# A nanobody against a helical face of a TetR-type protein

A helical surface that mixes charged, polar and hydrophobic side chains poses a problem of balance: a binder must cover the nonpolar groups without cutting their polar neighbours off from hydrogen-bonding partners. The target here, a bacterial protein with a TetR-type helix-turn-helix domain, presents such a surface.

Target sequence: MAVTGKQEKTKYKLAESVKECMKTAPVDKITVKNIVESCGVTRQTFYRNFLDKYDLINWYFDKLVLQSFEQIGMGHTVGESLTRKFEFILNEKVFFTEAFRSDDRNSLKEHDFELILQFYTDLIAKKTSQPLGQELQFLLEMYCQGSVYMTVKWVLGGMKDTPREMSDKLVEAMPPKLAEVFGKLKLL

Starting nanobody: QVQLVETGGGLVQPGGSLRLSCTASGFTFLIRQMNWVRQAPGKGLEWLSGISSLVDAIYYADSVKGRFTISRDNAKNTLYLQMNSLQPDDTAVYFCARQDARGGFGSFDYWGQGTQVTVSS

All structures and outcomes here are computed predictions, and real binding may differ. Residues are numbered sequentially along each chain, without an antibody numbering scheme. Each design is made from the best one so far, called the parent, and compared with it. The nanobody engages the target through its three binding loops, CDR1, CDR2 and CDR3.

## CDR2, CDR1 and the target's aspartates

Ser52Arg replaces a small CDR2 residue that hydrogen-bonds to the target's Asp122. The design ranks far worse, and the starting nanobody remains the parent. No reliable bound arrangement is predicted, so the arginine's contacts are unknown. Although its charge complements aspartate, it is probably too long for a space that suits a hydroxyl group.

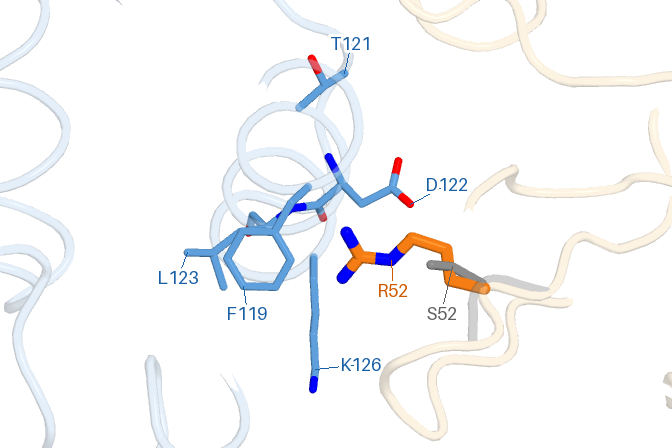
Ser52Arg laid onto the parent's pose near target Asp122 and Lys126, with the old side chain gray, the new one orange and target residues blue. Here and below, any dashes link polar atoms that lie close in one sampled model; only those that persist from model to model count as bonds in the text.

In CDR1, Leu30Tyr changes a side chain that rests against the target's Leu66. The mutation is expected to help, and this design becomes the parent. Tyr30 lies against the target's Asp62 and hydrogen-bonds to it. The likely advantage is that tyrosine still offers a broad packing surface while adding a donor for the carboxylate.

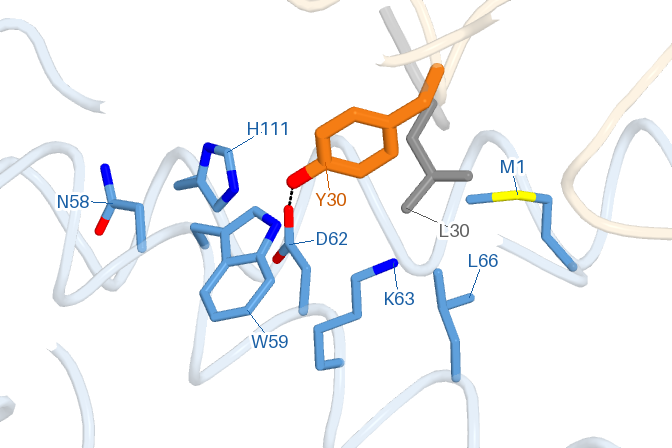
Leu30Tyr among target residues including Trp59, Asp62 and Leu66.

## Around the target's Gln118

Ala101Ile enlarges a CDR3 residue that only grazes the target's Gln118 and Thr121. The result is a predicted gain, and the mutation is carried forward with Tyr30. Ile101 fits against the target's Glu114, Leu117 and Gln118 and makes a backbone hydrogen bond to Gln137, while the binder's Gln99 gains a hydrogen bond to Gln118. The larger side chain probably fills space along the helix that a methyl group leaves open.

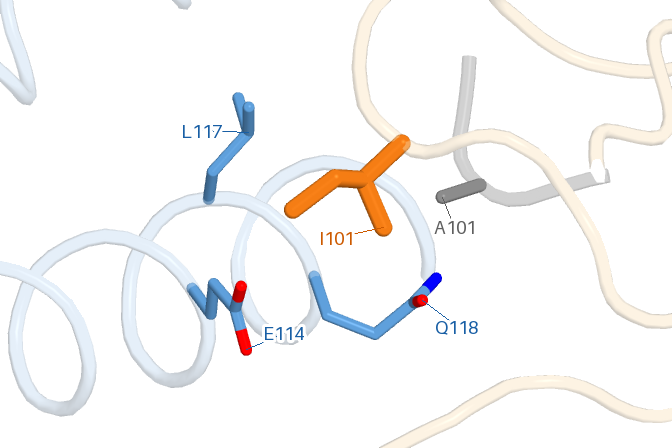
Ala101Ile beside target Glu114, Leu117 and Gln118.

Gln33Met exchanges an amide for a thioether at a CDR1 position in faint contact with the target's Gln118 and Asp122. The ranking hardly moves, so the parent stays. Methionine brushes the same residues just as lightly, which suggests that neither side chain contributes much.

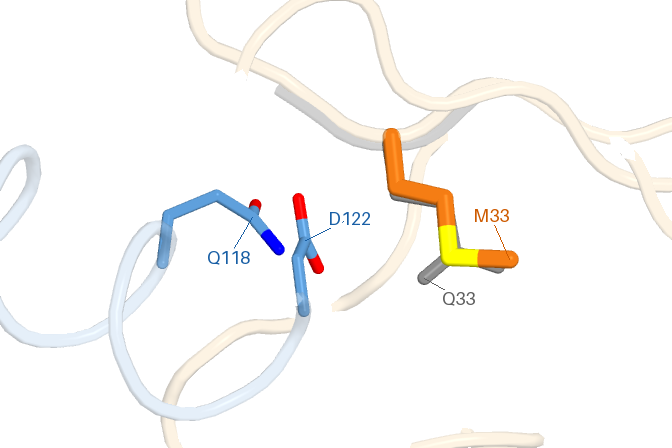
Gln33Met near target Gln118 and Asp122.

Gly103Ala adds a methyl group to a CDR3 residue that has no consistent contact with the target. Neither gain nor loss is predicted, and glycine is retained. Alanine just reaches the target's Gln137, apparently covering too little surface to matter.

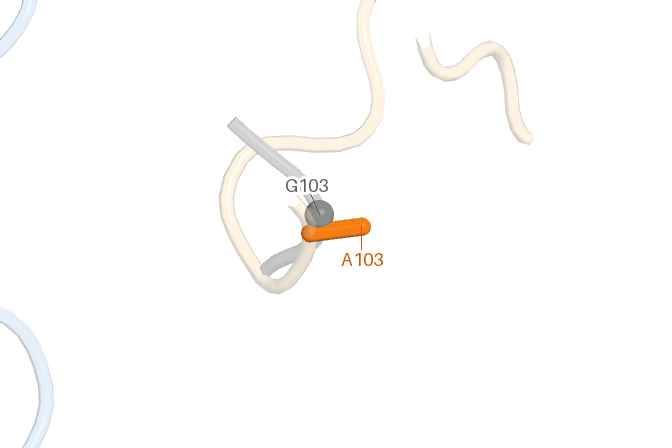
Gly103Ala, with no target residue close enough to draw.

Gln99Asp puts a negative charge on the CDR3 residue that hydrogen-bonds to the target's Gln118. This design ranks level with the parent and is set aside. Aspartate keeps the hydrogen bond but sits near the target's Asp122, which is also negative. Any repulsion seems to be small or compensated.

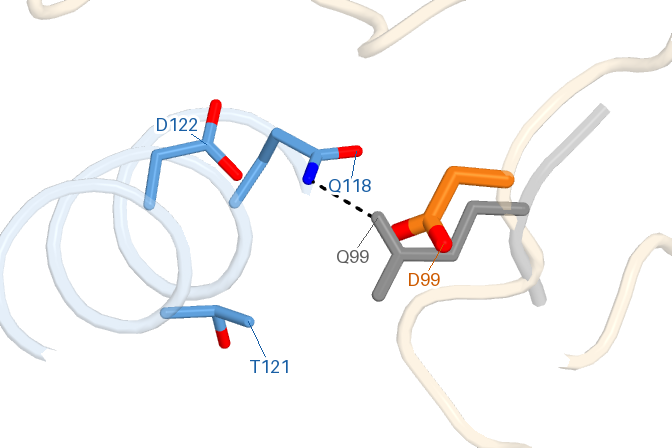
Gln99Asp with target Gln118, Thr121 and Asp122.

## The rim and the central helix

Ser53Lys introduces a long, positive side chain where CDR2 makes only glancing contact with the target's Met1. A large loss is predicted, and serine stays. Lysine finds no lasting partner, and other contacts disappear: the binder's Ile31 no longer packs against target Gln118, its Arg32 loses a hydrogen bond to that residue, and its Tyr59 loses one to the backbone of target Lys126. Lysine may disturb how the loops sit, so a position with little direct contact is not necessarily free to vary.

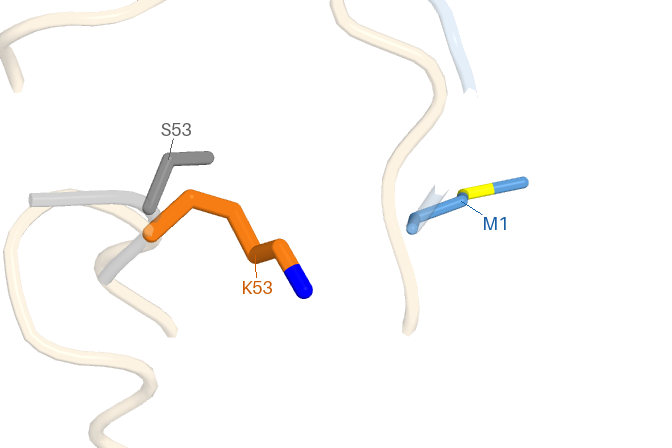
Ser53Lys near target Met1.

Ile101Leu moves the branch point of the binder side chain that lies against the target's Glu114, Leu117 and Gln118. The isomers rank about equally, and the parent keeps isoleucine. Leucine preserves that packing and the backbone hydrogen bond to target Gln137, although the bond from binder Gln99 to Gln118 is lost. Occupying this space appears to matter more than the exact branching.

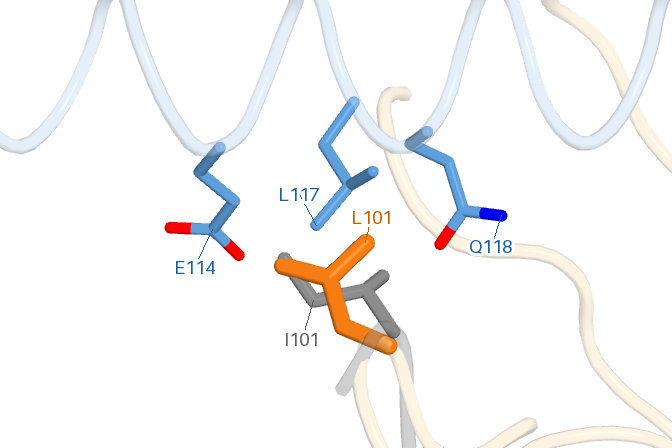
Ile101Leu against target Glu114, Leu117 and Gln118.

## CDR2 at the target's Lys126

Ala57Val adds bulk to a CDR2 residue that touches the target's Lys126. The design is expected to be a stronger binder and becomes the parent, now carrying Tyr30, Val57 and Ile101. Valine contacts the target's Asp122 as well as Lys126, plausibly covering the carbon portions of these charged side chains.

The surrounding contacts also shift. The binder's Arg32 gains a salt bridge to target Glu114 and loses its hydrogen bond to Gln118, and a backbone hydrogen bond to Lys126 passes from binder Val55 to Asp56. The binder's Tyr59 comes to rest on target Pro131, while its Ser52 loses packing against Asp122. The benefit may come from this resettling as well as from valine's own contacts.

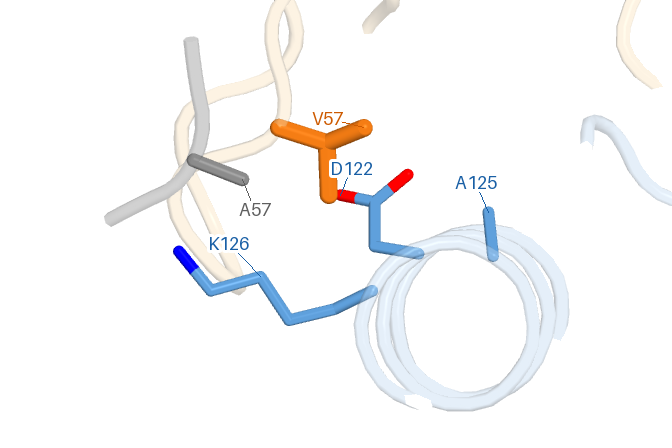
Ala57Val beside target Asp122, Ala125 and Lys126.

Asp56Glu lengthens the neighbouring binder residue, which makes that backbone hydrogen bond to the target's Lys126. The mutation is predicted to be neutral and is not kept. The bond persists, and binder Val57 additionally touches target Ala125. A contact made through the backbone probably depends little on which acidic side chain is attached.

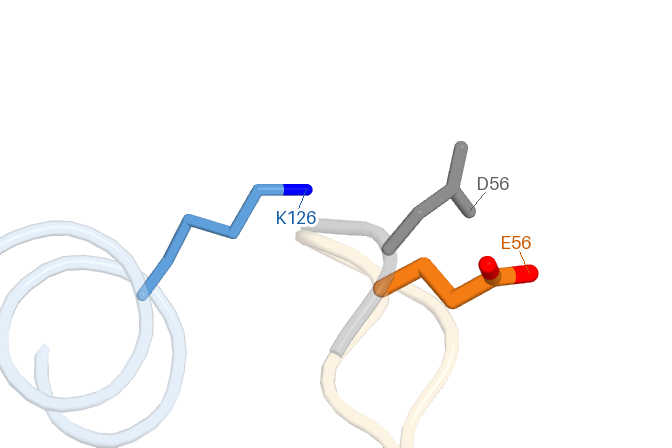
Asp56Glu next to target Lys126.

## CDR3 at the acidic patch

Arg102His alters a CDR3 residue that forms salt bridges with the target's Glu110 and Glu141 and leans on Phe113 and Glu141. The design ranks about the same, leaving arginine in place. Histidine retains the packing and hydrogen-bonds to Glu141, but the salt bridges go, as does a backbone hydrogen bond from binder Gly103 to target Gln134. The ion pairs may bring little net benefit, since charged groups must give up water to form them.

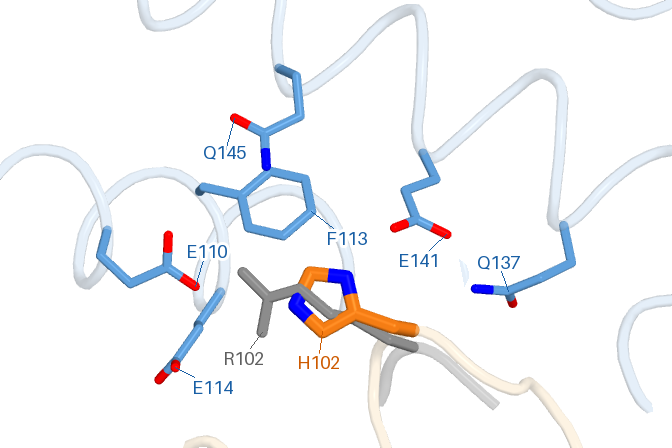
Arg102His among target residues including Glu110, Phe113 and Glu141.

Gly103Arg places a large, charged side chain on the binder residue that has a backbone hydrogen bond to the target's Gln134. No appreciable change is expected, and the parent stands. Arginine keeps that bond and adds no contact, presumably because its side chain faces solvent.

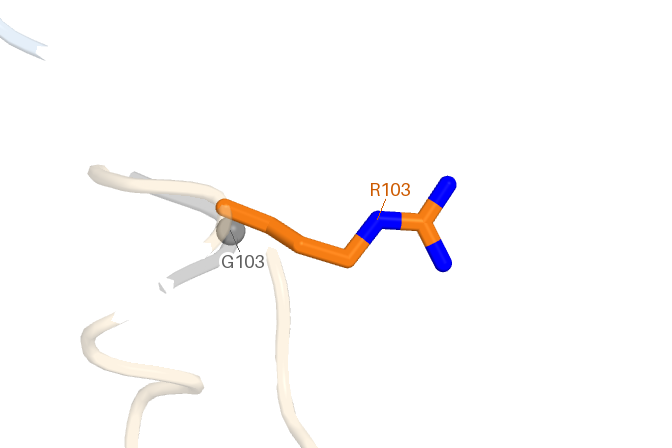
Gly103Arg, with no target residue within drawing distance.

## Packing and backbone contacts in CDR2 and CDR3

Val55Trp brings a large aromatic group to a CDR2 position nestled against the target's Phe119, Asp122, Leu123 and Lys126. It ranks alongside the parent, which retains valine. Tryptophan holds these contacts and extends to the target's Ile72. There appears to be room for the ring, but the cost of accommodating it may offset the added packing.

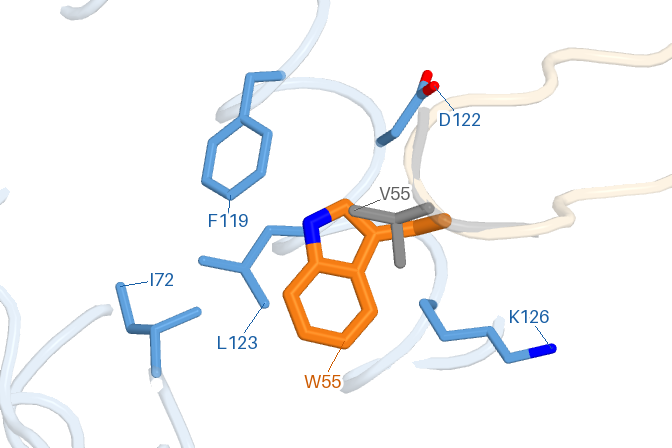
Val55Trp with target Ile72, Phe119, Asp122, Leu123 and Lys126.

Gly103Asn adds an amide where the binder's only contact is the backbone hydrogen bond to target Gln134. The prediction is essentially unchanged, and glycine stays. The bond survives, and binder Arg102 gains a salt bridge to target Glu114 without evident benefit. As with alanine and arginine, the side chain at position 103 seems to count for little.

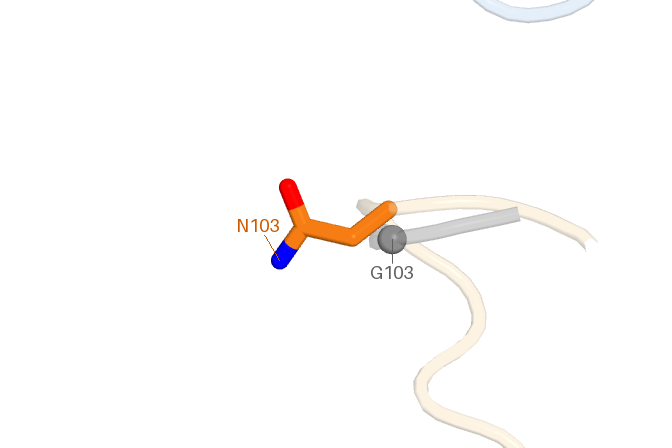
Gly103Asn, shown without target residues because none is close enough.

Ile101Gln substitutes a polar side chain for the binder's hydrocarbon contact with target Glu114, Leu117 and Gln118. This is expected neither to help nor to hurt, so isoleucine remains. Glutamine lies against Glu114 and Leu117, hydrogen-bonds to the Glu114 backbone and keeps the backbone bond to target Gln137. Elsewhere, binder Ile31 gains contact with Glu114, binder Gln33 loses a backbone hydrogen bond to Gln118, and binder Arg102 loses its salt bridge to target Glu110. The similar standing of isoleucine, leucine and glutamine suggests that reach matters more here than strict hydrophobicity.

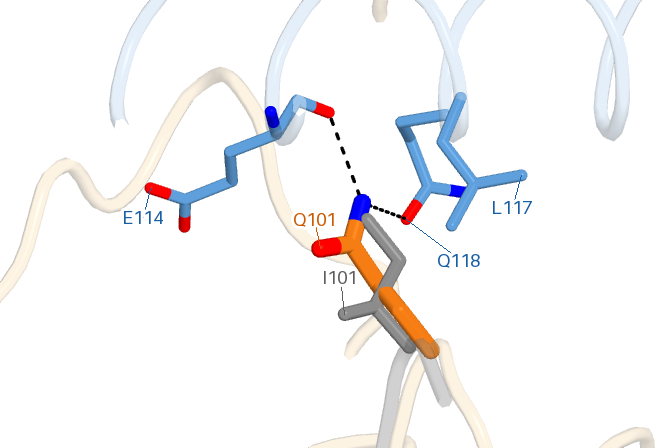
Ile101Gln beside target Glu114, Leu117 and Gln118.

## The interface as a whole

The best design of the series combines Leu30Tyr, Ala57Val and Ala101Ile, and it ranks far better than the starting nanobody.

Its sequence: QVQLVETGGGLVQPGGSLRLSCTASGFTFYIRQMNWVRQAPGKGLEWLSGISSLVDVIYYADSVKGRFTISRDNAKNTLYLQMNSLQPDDTAVYFCARQDIRGGFGSFDYWGQGTQVTVSS

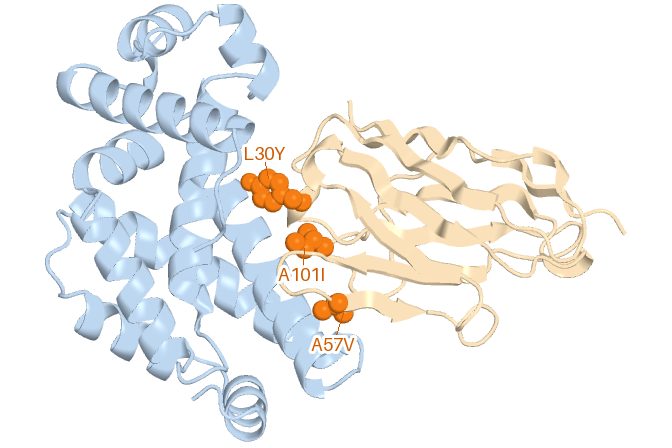
The whole final complex, with the target pale blue, the binder pale orange and the side chains of Tyr30, Val57 and Ile101 as orange spheres.

The predictions favor a binder that fits closely along the target's helix from Glu114 to Lys126. Binder position 101 calls for a medium-sized side chain that reaches target Glu114 and Leu117, with isoleucine, leucine and glutamine serving about equally. Valine is preferred to alanine at position 57, against target Asp122 and Lys126, and tyrosine to leucine at position 30, where it can hydrogen-bond to target Asp62. The binder's Ile31, Leu54 and Val55 supply hydrophobic contacts around target Leu115, Phe119 and Leu123, although the first two are not varied here.

At binder position 102, either arginine or histidine suits the target's Phe113 and Glu141. Extra bulk at 55 and the substitutions tried at 33, 56, 99 and 103 bring no predicted advantage. What the predictions disfavor is a long, positive side chain at 52 or 53: despite the many acidic residues on this face of the target, both positions are better left as serine.